Minibinder variants against a DUF2283 domain-containing protein

The starting design is a 72-residue minibinder that lies against a DUF2283 domain-containing protein from the TACK group, meeting both strands and loops of the target.

Target sequence: MTSRTILDLDLRKILSKIEKAYGIKLPRSVLAVDYGERNDLYIRFRHVEKPVGEPTEDGLLIFFYDNHDDGAVGVEILDLSLLMRE

Starting design: MSALEYVRKFLETGDKEYERKAKELYEKHPIPGAKYVKIDLGGEDIYFAIPREAVKEIFRLYLARKRILAAQ

Predicted structure:
């Protein structure tokens, strides 16, 4: 089994899946992507000094905020394979 | 015992003494790059700094604790 690399990621699909599944809008621009060894993925939309993470009830995502009125500043996907499962 | 171990024990038992100890240790020995996460167990919001590599485990424990509390 080969490791997934950052070059293999389809960010448009991932973000669209999140928007559809959770009924939300995410920022269109991505500042950074950090792919973890355990199939986890962090996507940063804006740089903020101290984002605060709020996990979803299903245990798949954490949405990070600075000011809720400004929307999410980042999202952590705890298991990309589970999120993208169809 | 590390701060992460105290977070783990807090989520496994609900014992607030472990929450207090975890926060005390983070204040003394901050972990660079940790994720600051809000935990909602039905009372006041609880905040922990969790090393990135431990976030999945901690959230699994958090959701399990949350289910136990909801069943009471």

The binder's first strand pairs with a target strand through backbone hydrogen bonds from binder Tyr36 and Lys38 to target Gly53, and its second strand sets Tyr47 against target Val52. Its third helix covers target Pro55, Ile62 and Leu78, with salt bridges to target Asp34 and Glu57 on either side. Every structure and outcome described here is computed, and none has been measured. Each round mutates the current lead, which at first is the starting design, and mutations always refer to the binder.

Round 1. The mutations are p.Tyr36Phe and p.Lys38His. Besides their backbone bonds, Tyr36 rests on target Val52 and Lys38 forms a salt bridge with target Glu54. The variant scores below the current lead. It has no reliable pose from which to read contacts. Histidine is mostly uncharged and may weaken the pairing with Glu54, but the two effects cannot be separated.

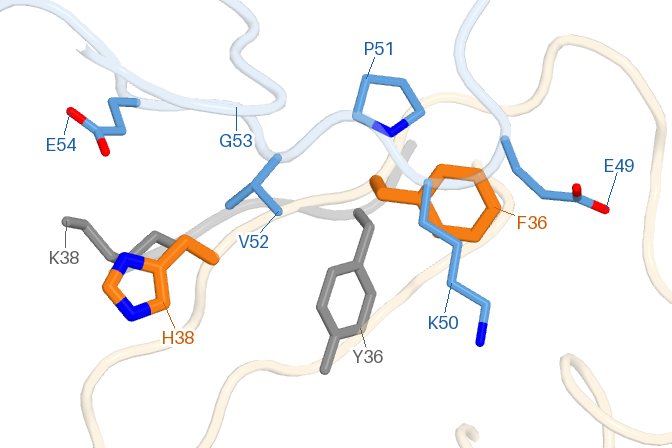
Binder mutations p.Tyr36Phe and p.Lys38His, with old side chains in gray, new ones in orange, and target residues including Val52, Gly53 and Glu54 in blue. Here and below, any dashes link polar atoms that lie close in one sampled model; the discussion ignores those that don't recur across predictions.

Round 2. Here p.Tyr36Phe comes with p.Arg52Trp. Tyr36 touches target Val52, while Arg52, on the third helix, pairs with target Asp34. This combination scores below the lead, and its placement is uncertain. Trading a charge partner for a bulky ring seems a likelier cause than losing the tyrosine hydroxyl.

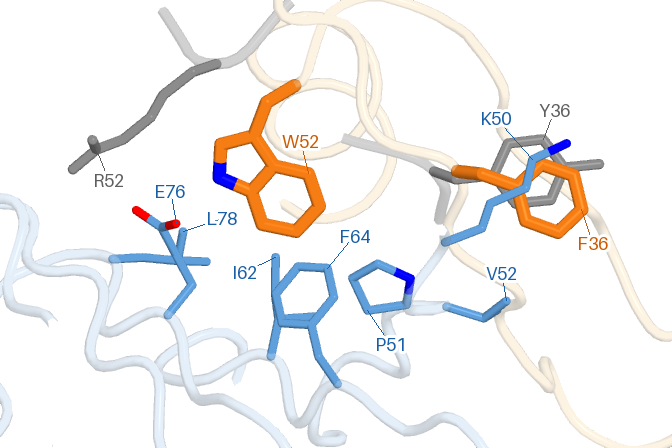
Mutations p.Tyr36Phe and p.Arg52Trp, laid onto the earlier design's pose, with target Val52, Ile62, Phe64 and Glu76.

Round 3. The mutation p.Lys38Arg changes the first-strand lysine that lies along target Glu54. It scores below the lead, with no dependable model of the complex. Since arginine keeps the positive charge, the shape or flexibility of lysine may also matter here.

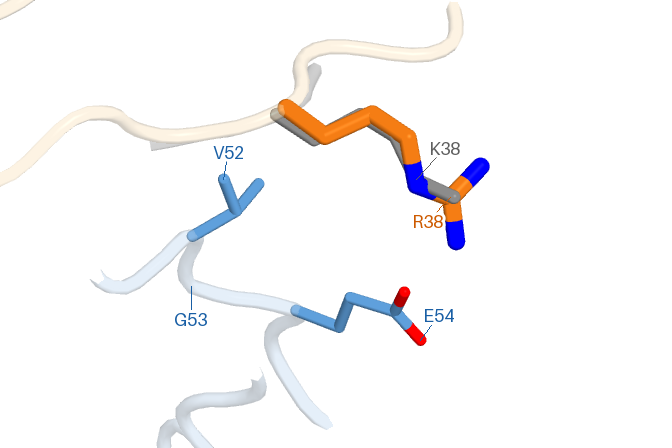
Mutation p.Lys38Arg beside target Val52, Gly53 and Glu54.

Round 4. This round combines p.Lys35Ile and p.Arg52Asn. Lys35, on the first strand, leans on target Phe64, and Arg52 bridges to target Asp34. The pair scores below the lead, and the new contacts are unresolved. Short, neutral asparagine cannot form that salt bridge, which may explain the drop, although the isoleucine could contribute.

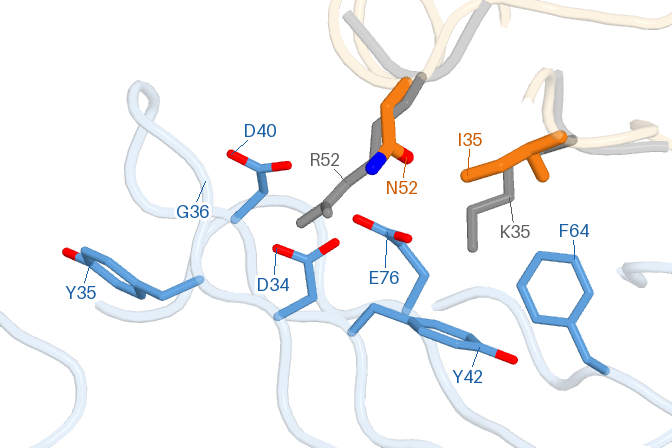
Mutations p.Lys35Ile and p.Arg52Asn, overlaid on the earlier pose, with target Asp34, Asp40, Tyr42 and Phe64.

Round 5. With p.Lys38Asn, a small amide replaces the lysine paired with target Glu54. The result scores below the lead. No trustworthy pose emerges, but asparagine lacks both the charge and the reach of lysine, and it is generally less comfortable in a strand.

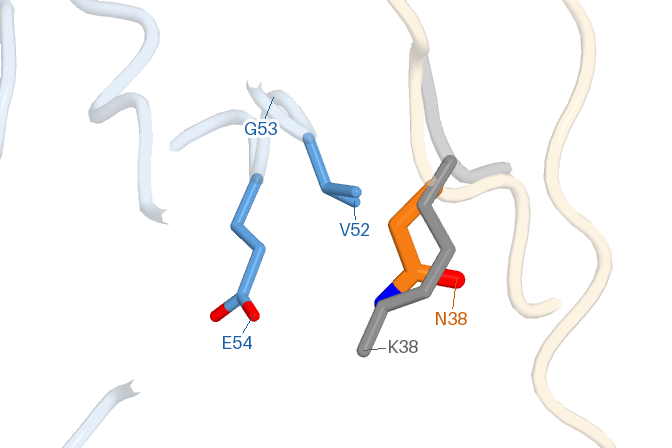
Target Val52, Gly53 and Glu54 around binder mutation p.Lys38Asn.

Round 6. The mutation p.Val37His alters a first-strand valine that sits against target Pro55. The histidine variant scores below the lead and cannot be placed with confidence. A polar ring is probably a poor match for the nonpolar surface around that proline.

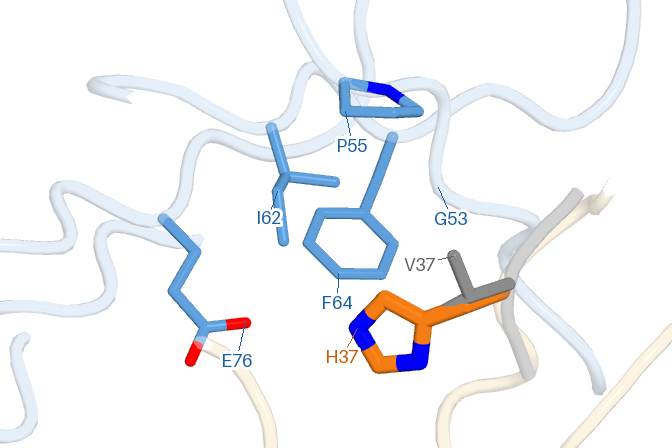
Mutation p.Val37His with target Gly53, Pro55, Ile62 and Phe64.

Round 7. In p.Arg52Ile, the helix arginine that pairs with target Asp34 changes alone. This scores below the lead. The binding geometry is undetermined, though a branched hydrocarbon would presumably leave the acidic Asp34 without a partner.

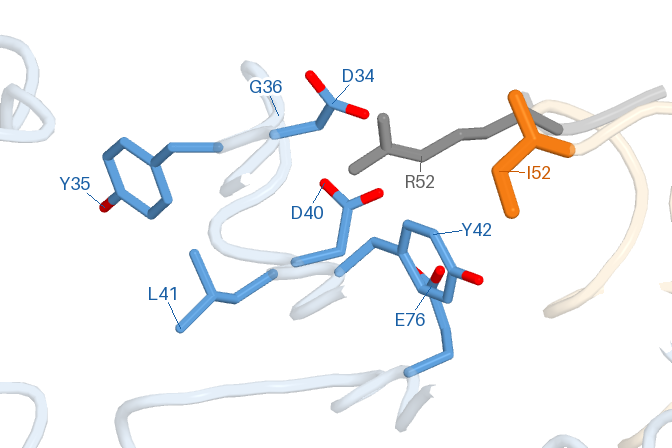
Mutation p.Arg52Ile near target Asp34, Asp40 and Tyr42.

Round 8. The mutations p.Lys38Tyr and p.Arg52Met replace the partners of target Glu54 and Asp34, respectively. Together they score below the lead, and the prediction settles on no clear arrangement. Both new side chains are neutral, so reduced attraction to the acidic target surface is a plausible cause.

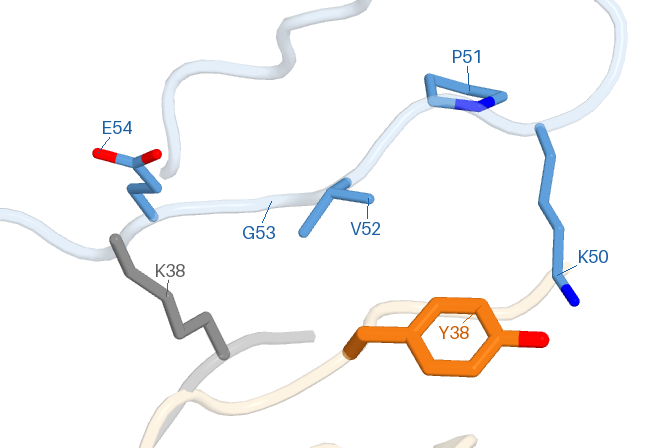
Mutation p.Lys38Tyr, superimposed on the earlier pose, with target Val52, Gly53 and Glu54.

Round 9. The mutation p.Phe59Ala trims a third-helix residue whose ring covers target Pro55, Ile62 and Leu78. The trimmed design scores below the lead. Its contacts cannot be assigned, but a lone methyl group is probably too small to cover this hydrophobic patch.

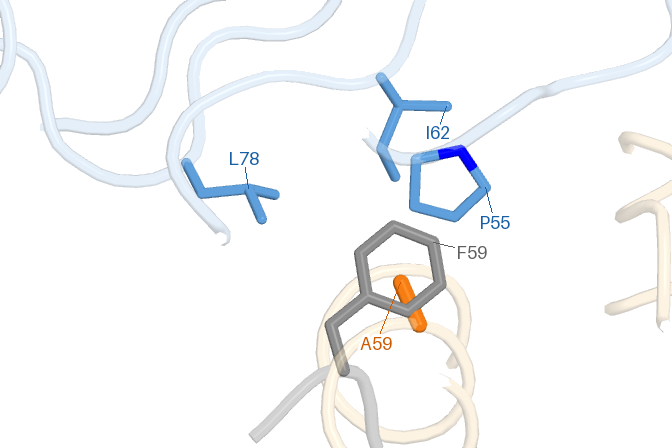
Mutation p.Phe59Ala facing target Pro55, Ile62 and Leu78.

Round 10. Here p.Lys35Pro is paired with p.Ala70Arg. Lys35 contacts target Phe64, whereas Ala70, near the end of the third helix, has no stable contact with the target. The variant scores below the lead and lacks a credible pose. Proline may distort the binder's first strand, though its effect is not isolated.

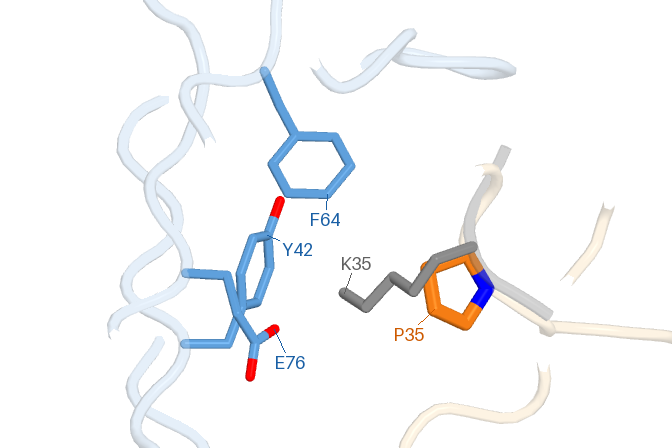
Mutation p.Lys35Pro, laid onto the earlier pose, with target Tyr42, Phe64 and Glu76.

Round 11. The mutation p.Tyr47Met replaces the second-strand tyrosine resting on target Val52. With methionine, the design scores below the lead, and its position on the target is unclear. The flat, rigid ring may cover Val52, or brace the binder's own fold, better than a flexible chain does.

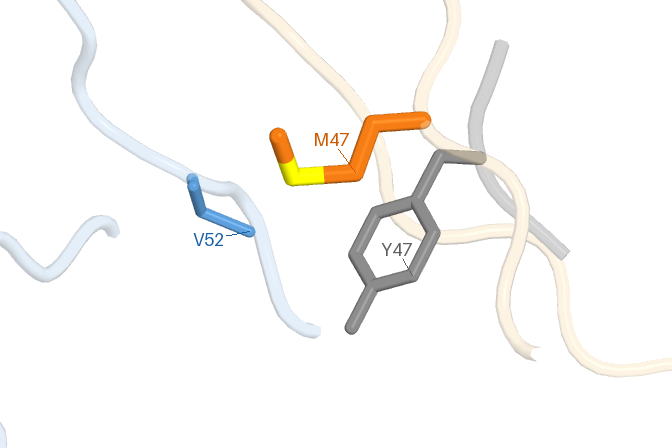
Mutation p.Tyr47Met next to target Val52.

Round 12. This variant carries p.Lys38Thr and p.Lys56Ser. Lys38 pairs with target Glu54, and Lys56 reaches from the third helix to hydrogen-bond with the backbone of target loop residues Arg38 and Leu78. It scores below the lead. No firm pose is available, but both replacements are neutral and probably too short to reach the same partners.

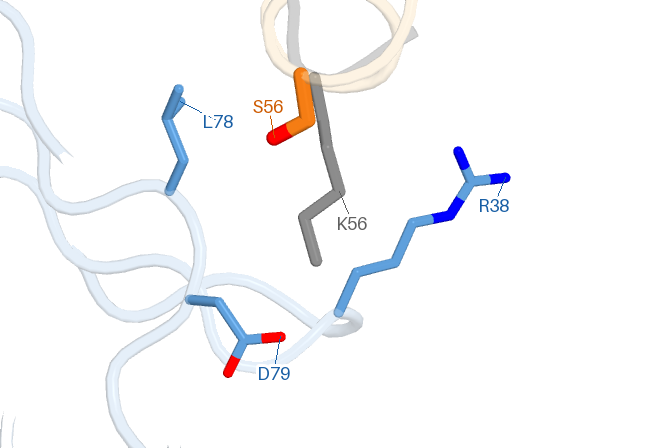
Mutation p.Lys56Ser, overlaid on the earlier pose, with target Arg38, Leu78 and Asp79.

Round 13. The mutation p.Lys38Ala removes most of the side chain that meets target Glu54. Alanine scores below the lead's lysine and gives no convincing complex. Its backbone could still bond to target Gly53, which suggests that the lysine side chain makes a contribution of its own.

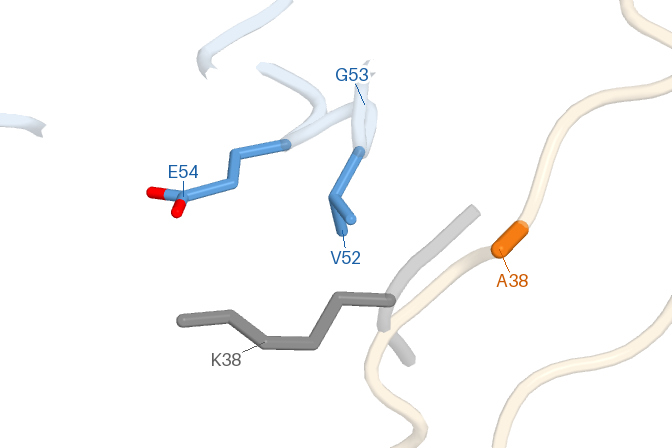
Mutation p.Lys38Ala, superimposed on the earlier pose, with target Val52, Gly53 and Glu54.

Round 14. With p.Lys56Trp, a large aromatic group replaces the lysine bonded to the backbone of target Arg38 and Leu78. The design scores below the lead, leaving the new contacts unknown. Tryptophan may crowd these loops, and it offers no positive charge to nearby target Asp79.

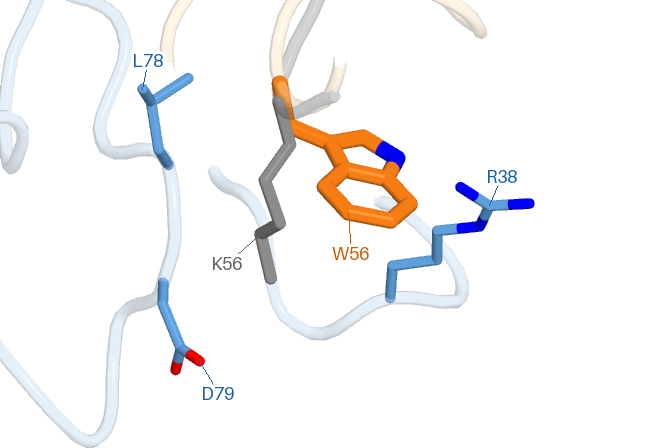
Mutation p.Lys56Trp among target Arg38, Leu78 and Asp79.

Round 15. The mutations are p.Val37Ile and p.Val55Arg. Val37 sits on target Pro55, and Val55, on the third helix, only grazes target Ile62. The variant scores far above the lead and replaces it, so both mutations carry forward. Ile37 now contacts target Gly53, Pro55, Ile62 and Phe64. Arg55 lies along Ile62 and forms a salt bridge with target Glu76, while binder Lys35 gains a contact with target Pro51. Isoleucine probably fills the nonpolar space more fully while keeping the branched shape that suits a strand. Arginine appears to fit a spot where hydrophobic surface borders an acid. Neither mutation is tested alone, so the gain belongs to the pair.

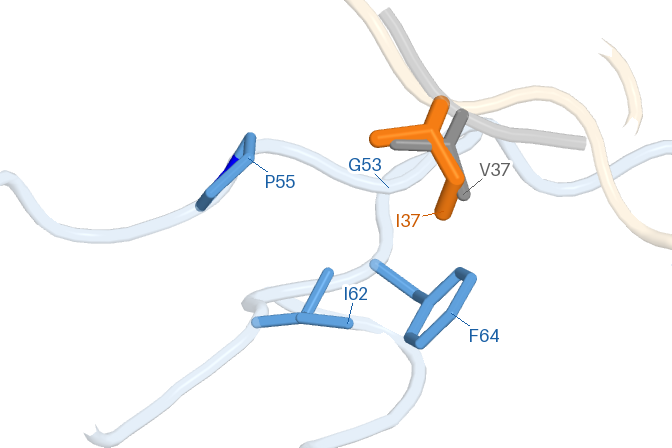
Mutation p.Val37Ile with target Gly53, Pro55, Ile62 and Phe64.

Round 16. This round joins p.Lys38Thr and p.Arg55Met. In the current lead, Lys38 pairs with target Glu54, and Arg55 meets target Ile62 and Glu76. The result scores far below the lead, and a well-defined pose is lost. Methionine could still touch Ile62, but neither replacement can form a salt bridge. That may account for the fall, though each mutation's share is unknown.

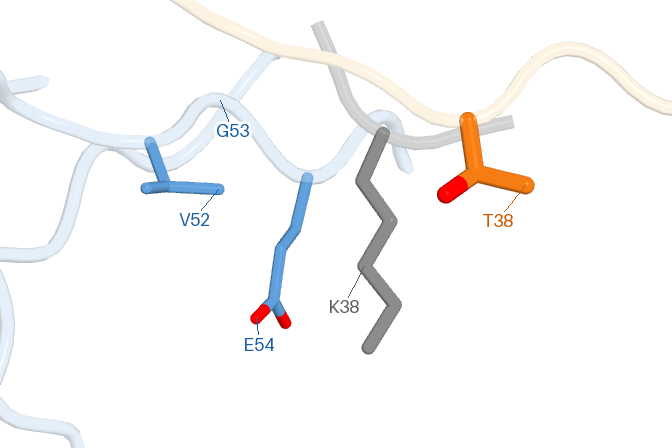
Mutation p.Lys38Thr beside target Val52, Gly53 and Glu54.

Round 17. The mutation p.Phe59Val shrinks the helix residue covering target Pro55, Ile62 and Leu78. It scores above the lead and is carried forward. Val59 touches the same target residues, while binder Lys56 loses its hydrogen bond to the Leu78 backbone, so the contacts do not explain the gain. Valine may fit more easily alongside the enlarged binder residues 37 and 55 while giving coverage that alanine, tried before those changes, could not.

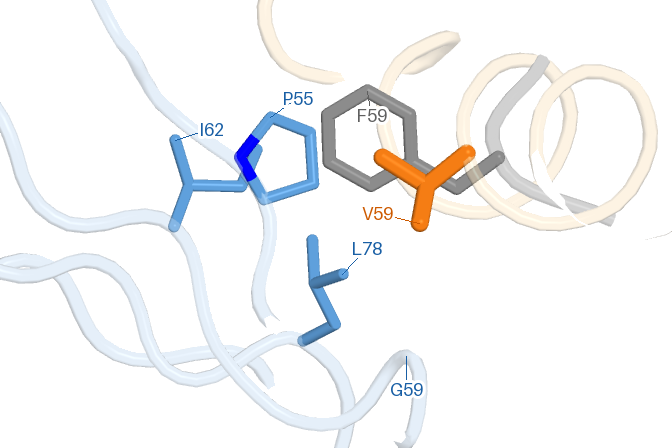
Mutation p.Phe59Val facing target Pro55, Gly59, Ile62 and Leu78.

Round 18. The mutations are p.Tyr36Glu and p.Ala64Glu. In this lead, Tyr36 meets the target only through its backbone bond to Gly53, and Ala64, on the third helix, makes no lasting contact. The variant scores about level with the lead, which stays in place. Glu36 keeps the backbone bond and Glu64 stays out of the interface, suggesting that neither side chain matters much to predicted binding here.

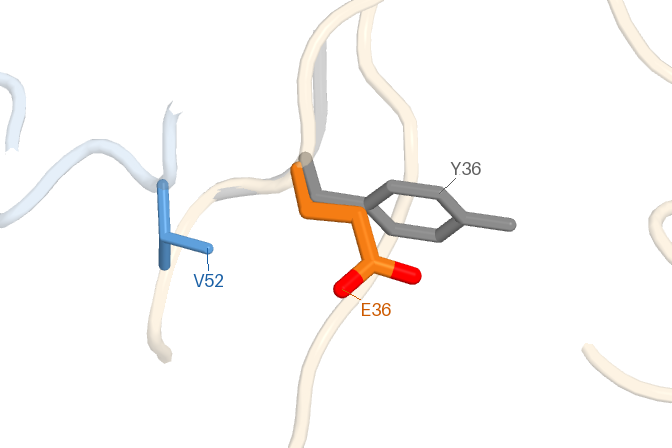
Mutation p.Tyr36Glu near target Val52.

The best design overall comes from round 17. It carries p.Val37Ile, p.Val55Arg and p.Phe59Val, scores far above the starting design, and has a confidently predicted interface.

Final design: MSALEYVRKFLETGDKEYERKAKELYEKHPIPGAKYIKIDLGGEDIYFAIPREARKEIVRLYLARKRILAAQ

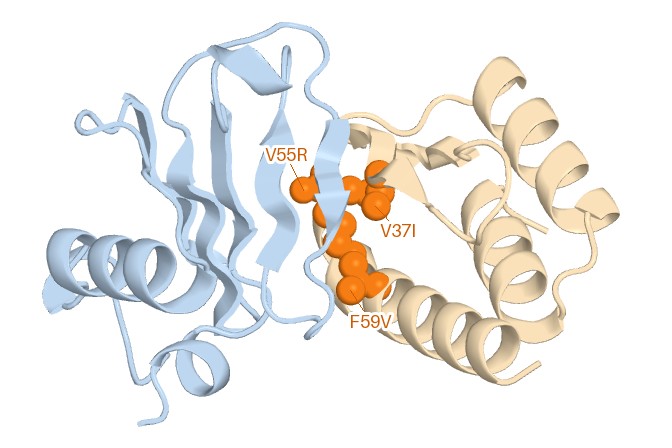
The whole final complex, with the target in pale blue, the binder in pale orange, and side chains that differ from the start as orange spheres.

Against this target, the predictions favor a paired strand beside a closely fitted hydrophobic center. Binder positions 36 and 38 supply backbone bonds to target Gly53, and the side chain at 36 appears tolerant of change. Isoleucine at binder position 37 and valine at 59 together cover target Pro55, Ile62, Phe64 and Leu78. Binder Lys35, Tyr47 and Tyr62 extend that cover over target Phe64, Val52 and Pro55, respectively, although Lys35 sits close to the like charge of target Arg44.

Around this center, the predictions favor long, positive side chains facing the target's acids. In the final model, binder Arg52 pairs with target Asp34 and Asp40, Arg55 with Glu76, Lys56 with Asp79, and the untested Lys66 with Glu57. Binder Lys38 still lies against target Glu54, though without the earlier salt bridge, and every variant replacing it scores below its lead, even with arginine. The changes to avoid, as modelled, are neutral replacements at these charge-paired sites, histidine at 37, methionine at 47, and cutting position 59 back to alanine.